A leucine set in a proline-rich loop is the landmark of this site on a DUF1349 domain-containing protein from the PVC group. The binder is a nanobody, numbered sequentially along its chain. All structures and effects here come from computation, not experiment.

Target: MGFDHCDIGTPHILGSAVLVDSGWDVVAGGVDIWETKDQFHFVSKVITGDFDVAVRVASFTPAHLYSKAGLMIRETLTAESAHLMLVVFADNQPRNNNLGAYEMQYRATDGVNCRAIYPAVLPPATPEFPATYPNTWLRVVRRDNLFTAFGSNDGKSWRLYAQHEMPLSKSVSVGPALTSHDAEHESRAAFRDYTEFNPKV

Starting nanobody: QVQLQESGGGLVEAGGSLRLSCLGSGLVSDIQAMGWFRQAPGKEREFVASILRLSPITNYADSVKGRFTISRDNAKNTVYLQMSSLKPEDTAVYYCAGQLYTGEIVWGQGTQVTVSS

Predicted complex (target, then binder):
């Protein structure tokens, strides 16, 4: 599939990725993907231009309430890199004000603090983005500098999570990311059914 | 900070039309959706229409579908509500709302719309 994998930010617990059909079994340590620099395991390839990619998280064994698995778009492989990530947590316990397990996160430019983006709810509503392992799907569409994130519980019906405009380079690293959110313990996630859809005009 | 300013309210006869405008200023890039709510005397504020900032996805209350159209001009940081086939029950103060990426909603001061029978 043209993917490489590496640890970002020199985590204490080293990660790994093993190819499984059209996906990966990923192991990761790392303090977090947050604030000004990250520690995690990244499975990625460089994609140039527009894209429409999806992956299913089939299982997720956390080390922390906030262990993160997701689909990341990253400018560079440095710890401080600008990036955008559609995150899923390991269960549906309440976290922050988000109802469900999905969250969209980004770092706007290298070395600045990360921020979270929540679904548009106007009129005000309770957005429902539950994880339903083994059928927790992540999808991100890029059109120029506009990124649109979707969740799904069946890989067929896609619910818009959020959109974000972000001036990333034409060529970016795209793929599965996992952090344990615990410097001393690993987390594991099974990614399956990685799919690239044809980006239409 | 994000600030919202409505304009275009007034008195109109039933069956008439009116266009409301909402100008955003300040950190408008923090807005992910804009919309309109209204409040009639003695009633709770109710949703009217909304539109996403970065896509043409809109939402309408059932009571205004087919009569009201929301649109936006991102170059002017402005959202419009075109109201047609107005009824006396559309009489209300109309508020512009902006939803930030944090989920917080910022409100304008409101503009009065009065529909006479």
């Amino acid at each position: 599939m043209g993917f490489d994998h590496c640890d970002i930010g020199t985590p204490h617990i080293l990660g790994s990725a093993v190819l499984v059909d059209s996906g990966w079994d990923v192991v990761a340590g790392g303090v977090d993907i947050w604030e000004t620099k990250d520690q995690f395991h990244f499975v990625s390839k460089v994609i140039t231009g527009d894209f429409d990619v999806a992956v299913r998280v089939a299982s997720f064994t956390p080390a922390h309430l906030y262990s993160k698995a997701g689909l990341m778009i990253r400018e560079t492989l440095t710890a401080e890199s600008a990036h955008l990530m559609l995150v899923v947590f390991a269960d549906n316990q309440p976290r922050n004000n988000n109802l469900g397990a999905y969250e969209m996160q980004y770092r706007a430019t290298d070395g600045v603090n990360c921020r979270a983006i929540y679904p548009a709810v106007l009129p005000p509503a309770t957005p429902e983005f539950p994880a339903t392992y083994p059928n927790t799907w992540l999808r991100v569409v890029r059109r120029d500098n506009l990124f649109t994130a979707f969740g799904s519980n069946d890989g067929k019906s896609w619910r818009l999570y959020a959109q974000h405009e972000m001036p990333l380079s034409k060529s970016v690293s795209v793929g599965p990311a996992l952090t344990s959110h615990d410097a001393e313990h690993e987390s594991r996630a099974a990614f399956r059914d990685y799919t690239e859809f044809n980006p239409k005009v | 900070q994000v600030q919202l300013q409505e304009s275009g309210g007034g008195l109109v006869e039933a069956g008439g039309s009116l266009r409301l405008s909402c100008l955003g200023s300040g950190l408008v890039s923090d807005i992910q959706a804009m919309g309109w709510f209204r409040q009639a005397p003695g009633k709770e504020r109710e949703f009217v229409a909304s539109i996403l900032r970065l896509s043409p996805i809109t939402n309408y209350a059932d009571s205004v579908k087919g009569r009201f159209t929301i649109s936006r001009d991102n170059a002017k940081n402005t959202v419009y509500l075109q109201m047609s086939s107005l009824k006396p029950e559309d009489t209300a103060v109309y508020y512009c709302a902006g939803q930030l990426y944090t989920g917080e909603i910022v409100w304008g001061q409101g503009t009065q719309v009065t529909v006479s029978s």

That leucine is the target's L122, in the loop from Y118 to P124, and nanobody residues A33, F37, F47, S50 and I105 initially gather around it. Neighbouring target strands contribute I117, L146, L160 and Q163. Each trial mutates the parent, the best nanobody so far.

Q: What happens with L52I and S55Y in CDR2, plus A97L in CDR3?

A: Predicted affinity decreases sharply. In the parent, S55 hydrogen-bonds to target Q163, while L52 and A97 only graze the target. The variant has no reliable pose; added bulk may interfere, but no single mutation can be blamed.

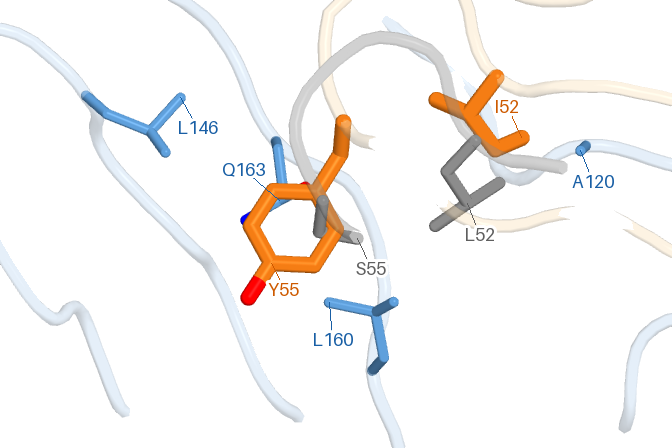
S55Y and L52I near target A120, L146, L160 and Q163, with old side chains gray, new ones orange and target residues blue. These views use one predicted model apiece and draw its polar contacts as dashes; the text goes by what most predictions agree on, which may be fewer bonds.

Q: How does D30G in CDR1 fare?

A: It is predicted to be damaging. D30 has no steady target contact in this parent, so contacts do not explain why the variant's placement becomes uncertain. Glycine might loosen the loop.

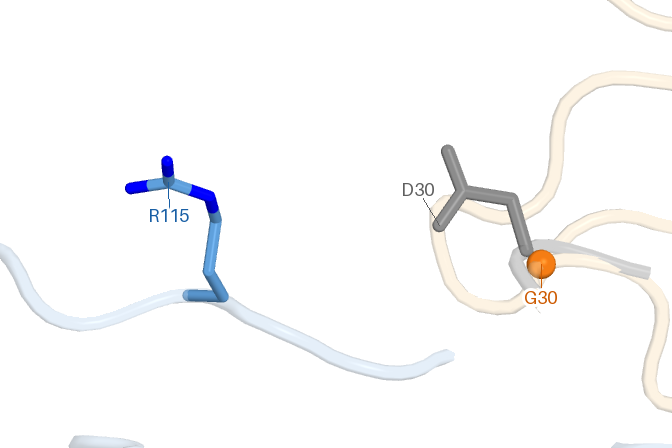
D30G with target R115.

Q: What about G35A, S55N and Y101W, one in each CDR?

A: The modelled interaction gets much weaker. The parent's Y101 lies against target I117 and pairs backbone to backbone with Y118, while G35 brushes L122. All three replacements are larger and might crowd the fit, though no dependable pose shows this.

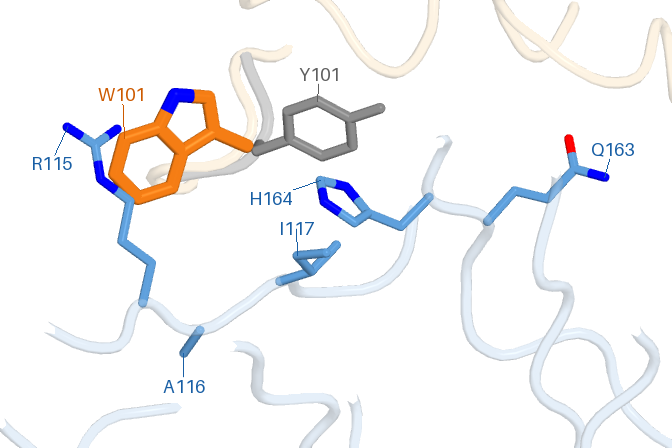
Y101W with target R115, A116, I117, Q163 and H164.

Q: Suppose G35A comes with L54D and S55P in CDR2?

A: This is predicted to be strongly deleterious, and no clear binding mode emerges. L54 normally rests on target L146 and Q163. Aspartate would bring charge against a hydrophobic neighbour, and proline restricts the backbone; either could contribute.

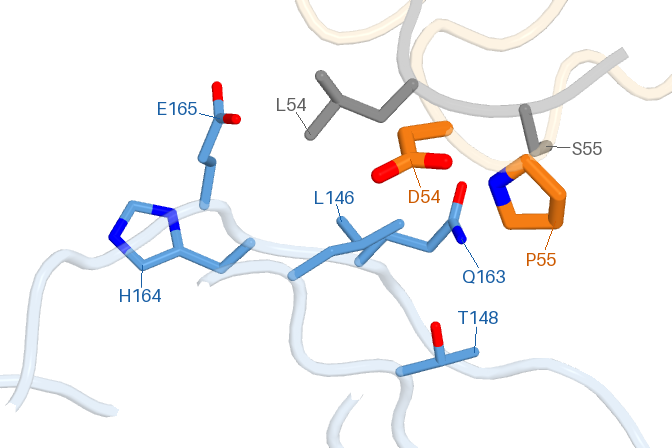
L54D and S55P, overlaid on the parent's pose, near target L146, Q163, H164 and E165.

Q: What does I57T do in CDR2?

A: The variant is expected to be a weaker binder. I57 only skims target L160, yet with the smaller, more polar threonine the pose is unresolved. So light a contact offers little explanation.

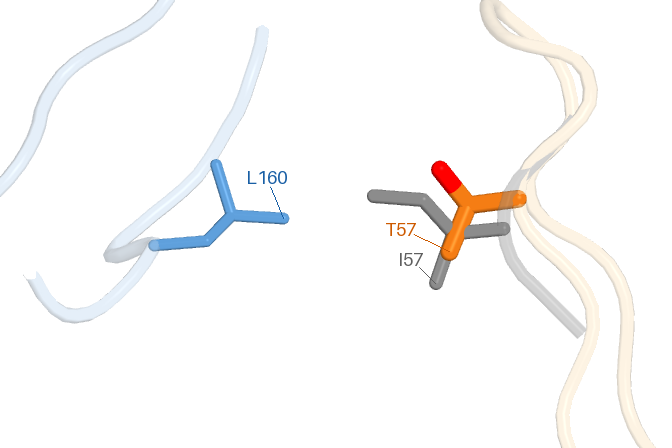
I57T with target L160.

Q: And G35S, L54M and I57V together?

A: Predicted affinity decreases greatly. The residues that meet target L146 and L160 stay hydrophobic but change shape, and a hydroxyl appears at a position bordering L122. Without a trustworthy pose, their effects cannot be separated.

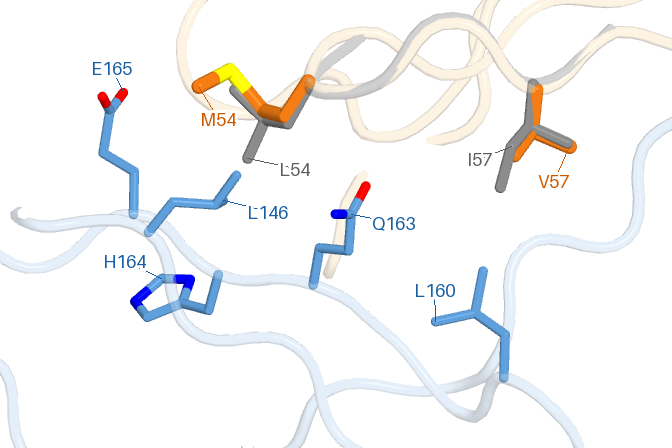
L54M and I57V, overlaid on the parent's pose, near target L146, L160 and Q163.

Q: What follows from A33W in CDR1?

A: The modelled interaction gets weaker. Alanine's methyl group sits against target L122, and the tryptophan variant finds no convincing placement. There is probably too little room for an indole ring.

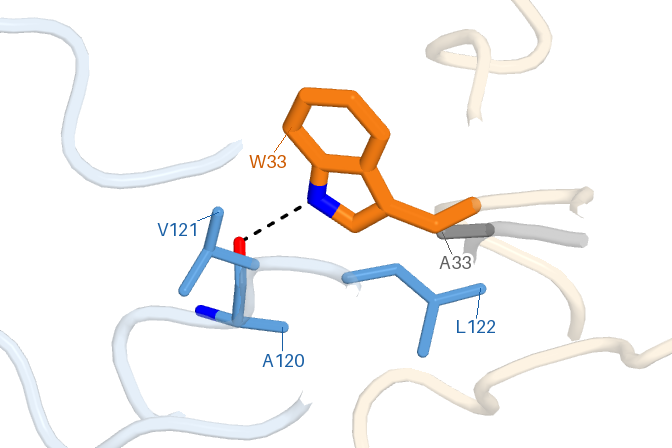
A33W with target A120, V121 and L122.

Q: How about L54T, with Q99E and Y101N in CDR3?

A: The combination is predicted to be highly damaging, leaving the pose undetermined. Q99 hydrogen-bonds to the target's V121 backbone, and glutamate lacks its amide donor. The other mutations remove hydrophobic surface facing target L146 and I117, so several causes are plausible.

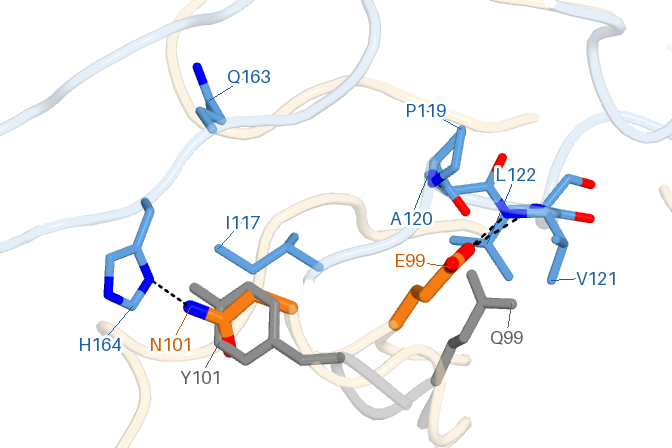
Q99E and Y101N near target I117, V121, L122 and H164.

Q: What if Q32I in CDR1 accompanies L54V and S55N?

A: A far weaker binder is expected. Q32 lies on target A120 and hydrogen-bonds to the Y118 backbone, a bond isoleucine's side chain cannot make. The CDR2 mutations may also matter, and the complex is too uncertain to tell.

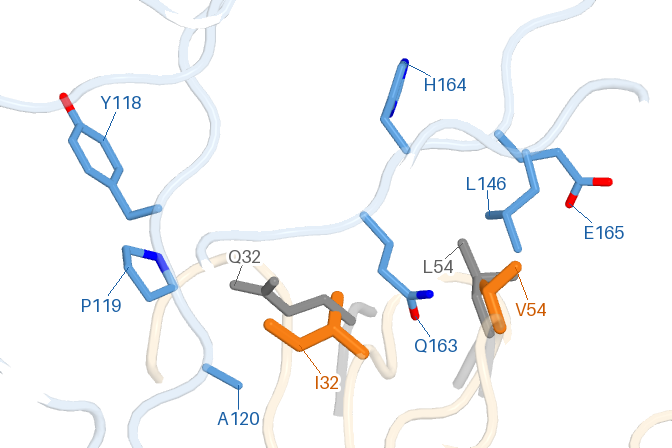
L54V and Q32I near target Y118, A120, L146 and Q163.

Q: What does Q99N do by itself?

A: Predicted affinity increases greatly, and this variant becomes the parent. Asparagine keeps the hydrogen bond to the target's V121 backbone and now also nestles against A120 and L122. The shorter amide seems to let the target loop sit closer.

Elsewhere, nanobody D30 gains a salt bridge to target R115, and Q32 bonds to the A120 backbone. F47 trades target L122 for P124, while S50 loses its bond to the L122 backbone.

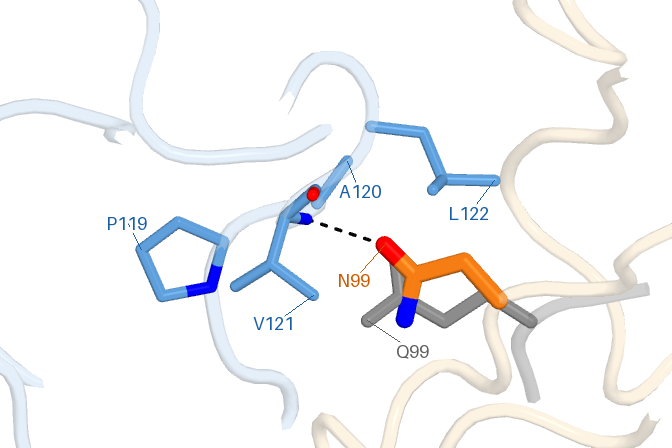
Q99N with target P119, A120, V121 and L122.

Q: On this parent, what is the effect of Q32L?

A: It is predicted to be severely deleterious, with no credible pose. Q32 now bonds to the target backbone at Y118 and A120. Leucine is similar in size but nonpolar, which suggests that the amide's hydrogen bonding matters here.

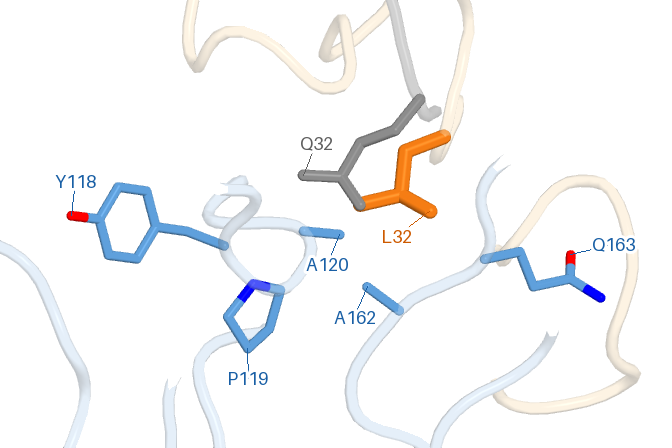
Q32L with target Y118, P119 and A120.

Q: Where does N99G lead?

A: The modelled interaction gets far weaker. Glycine loses the bond to target V121 and hardly reaches A120 or L122. Nanobody S50 regains its bond to the L122 backbone and L52 settles on target L160, but contacts with P124 and Q32's bond to A120 disappear. The gains apparently cannot replace the asparagine.

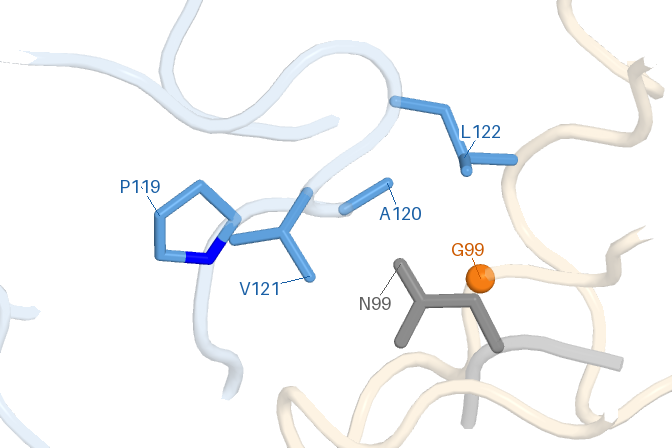
N99G with target P119, A120, V121 and L122.

Q: What of L52F and I57S in CDR2, with I105F in CDR3?

A: Predicted affinity decreases steeply. In the parent, I105 leans on target V121, while L52 and I57 lightly touch L160. The new rings might not fit, and serine removes hydrophobic surface, but no firm pose distinguishes these possibilities.

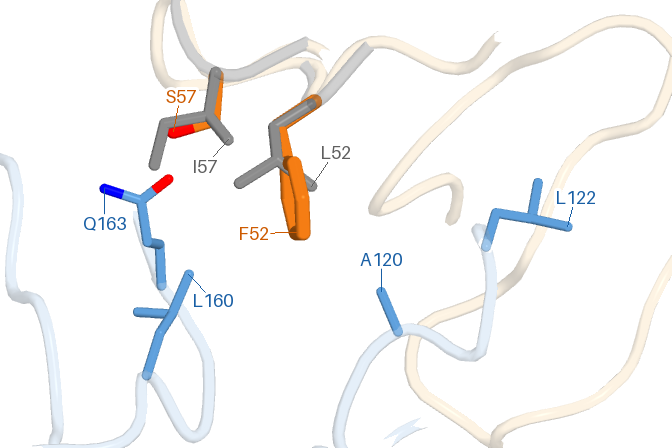
L52F and I57S, overlaid on the parent's pose, near target A120, L122, L160 and Q163.

Q: And N99Y?

A: This variant is expected to be a much weaker binder, and it cannot be placed with confidence. Tyrosine is probably too large for the space asparagine fills against target A120, V121 and L122.

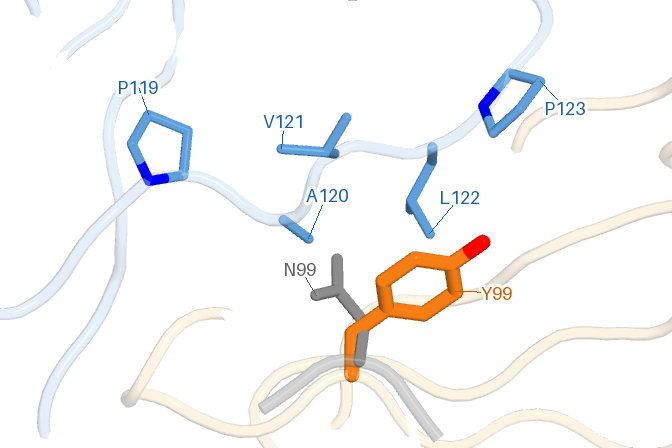
N99Y with target A120, V121, L122 and P123.

Q: What comes of L54F and S55G in CDR2, with G103S in CDR3?

A: The set is predicted to be highly advantageous and is carried forward. F54 covers target L146, Q163 and E165 as leucine did, though no longer H164. G55 gives up the bond to Q163, which is evidently dispensable in this combination. Where G103 merely grazed target V121, serine hydrogen-bonds to the P119 backbone.

Nanobody S50 and N99 add bonds to the target backbone at P123 and L122, respectively. N59 meets P124 in place of F37 and F47, and Q32 loses its bond to A120. A broad ring, a flexible neighbour and a new hydroxyl could each help, but none is tested alone.

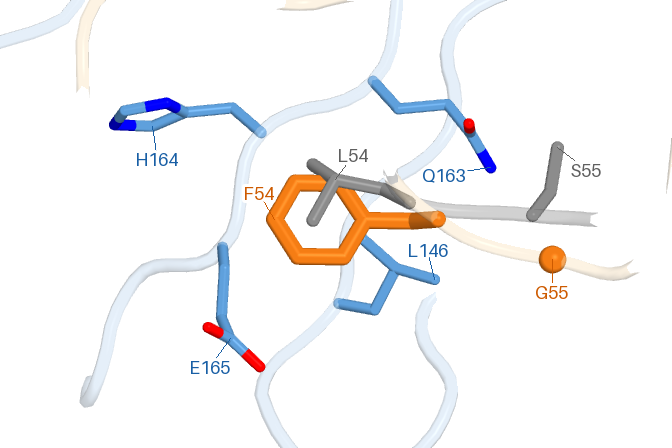
L54F and S55G near target L146, Q163, H164 and E165.

The best design overall carries L54F, S55G, Q99N and G103S, and is predicted, with a confident interface, to bind far more strongly than the start.

Final nanobody: QVQLQESGGGLVEAGGSLRLSCLGSGLVSDIQAMGWFRQAPGKEREFVASILRFGPITNYADSVKGRFTISRDNAKNTVYLQMSSLKPEDTAVYYCAGNLYTSEIVWGQGTQVTVSS

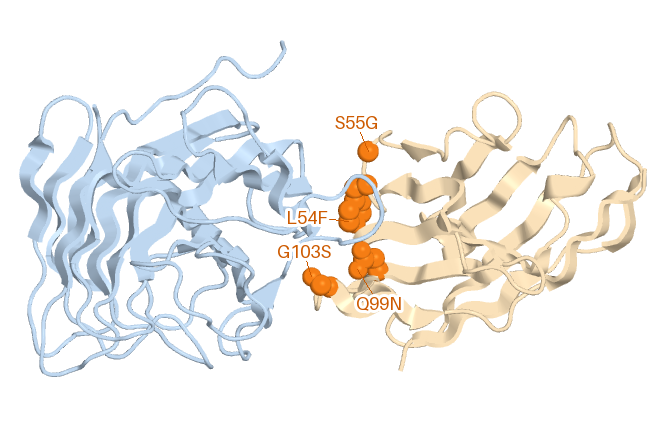
The final complex, with the target pale blue, the binder pale orange and side chains that differ from the start as orange spheres.

For this target, the predictions favor polar groups that reach the backbone of its Y118 to P124 loop: nanobody Q32, S50, S103 and especially the compact amide of N99. Around them, nanobody F37, F47 and I105 give hydrophobic cover to target V121, L122 and P123. On the strands, the favored design has aromatic F54 over target L146, with G55 beside it, Y101 against I117 and H164, and acidic D30 paired with R115.

The predictions argue against tryptophan at nanobody position 33, leucine at 32, glycine or tyrosine at 99, glycine at 30 and threonine at 57. Mutations that fare poorly only in combination remain individually unresolved.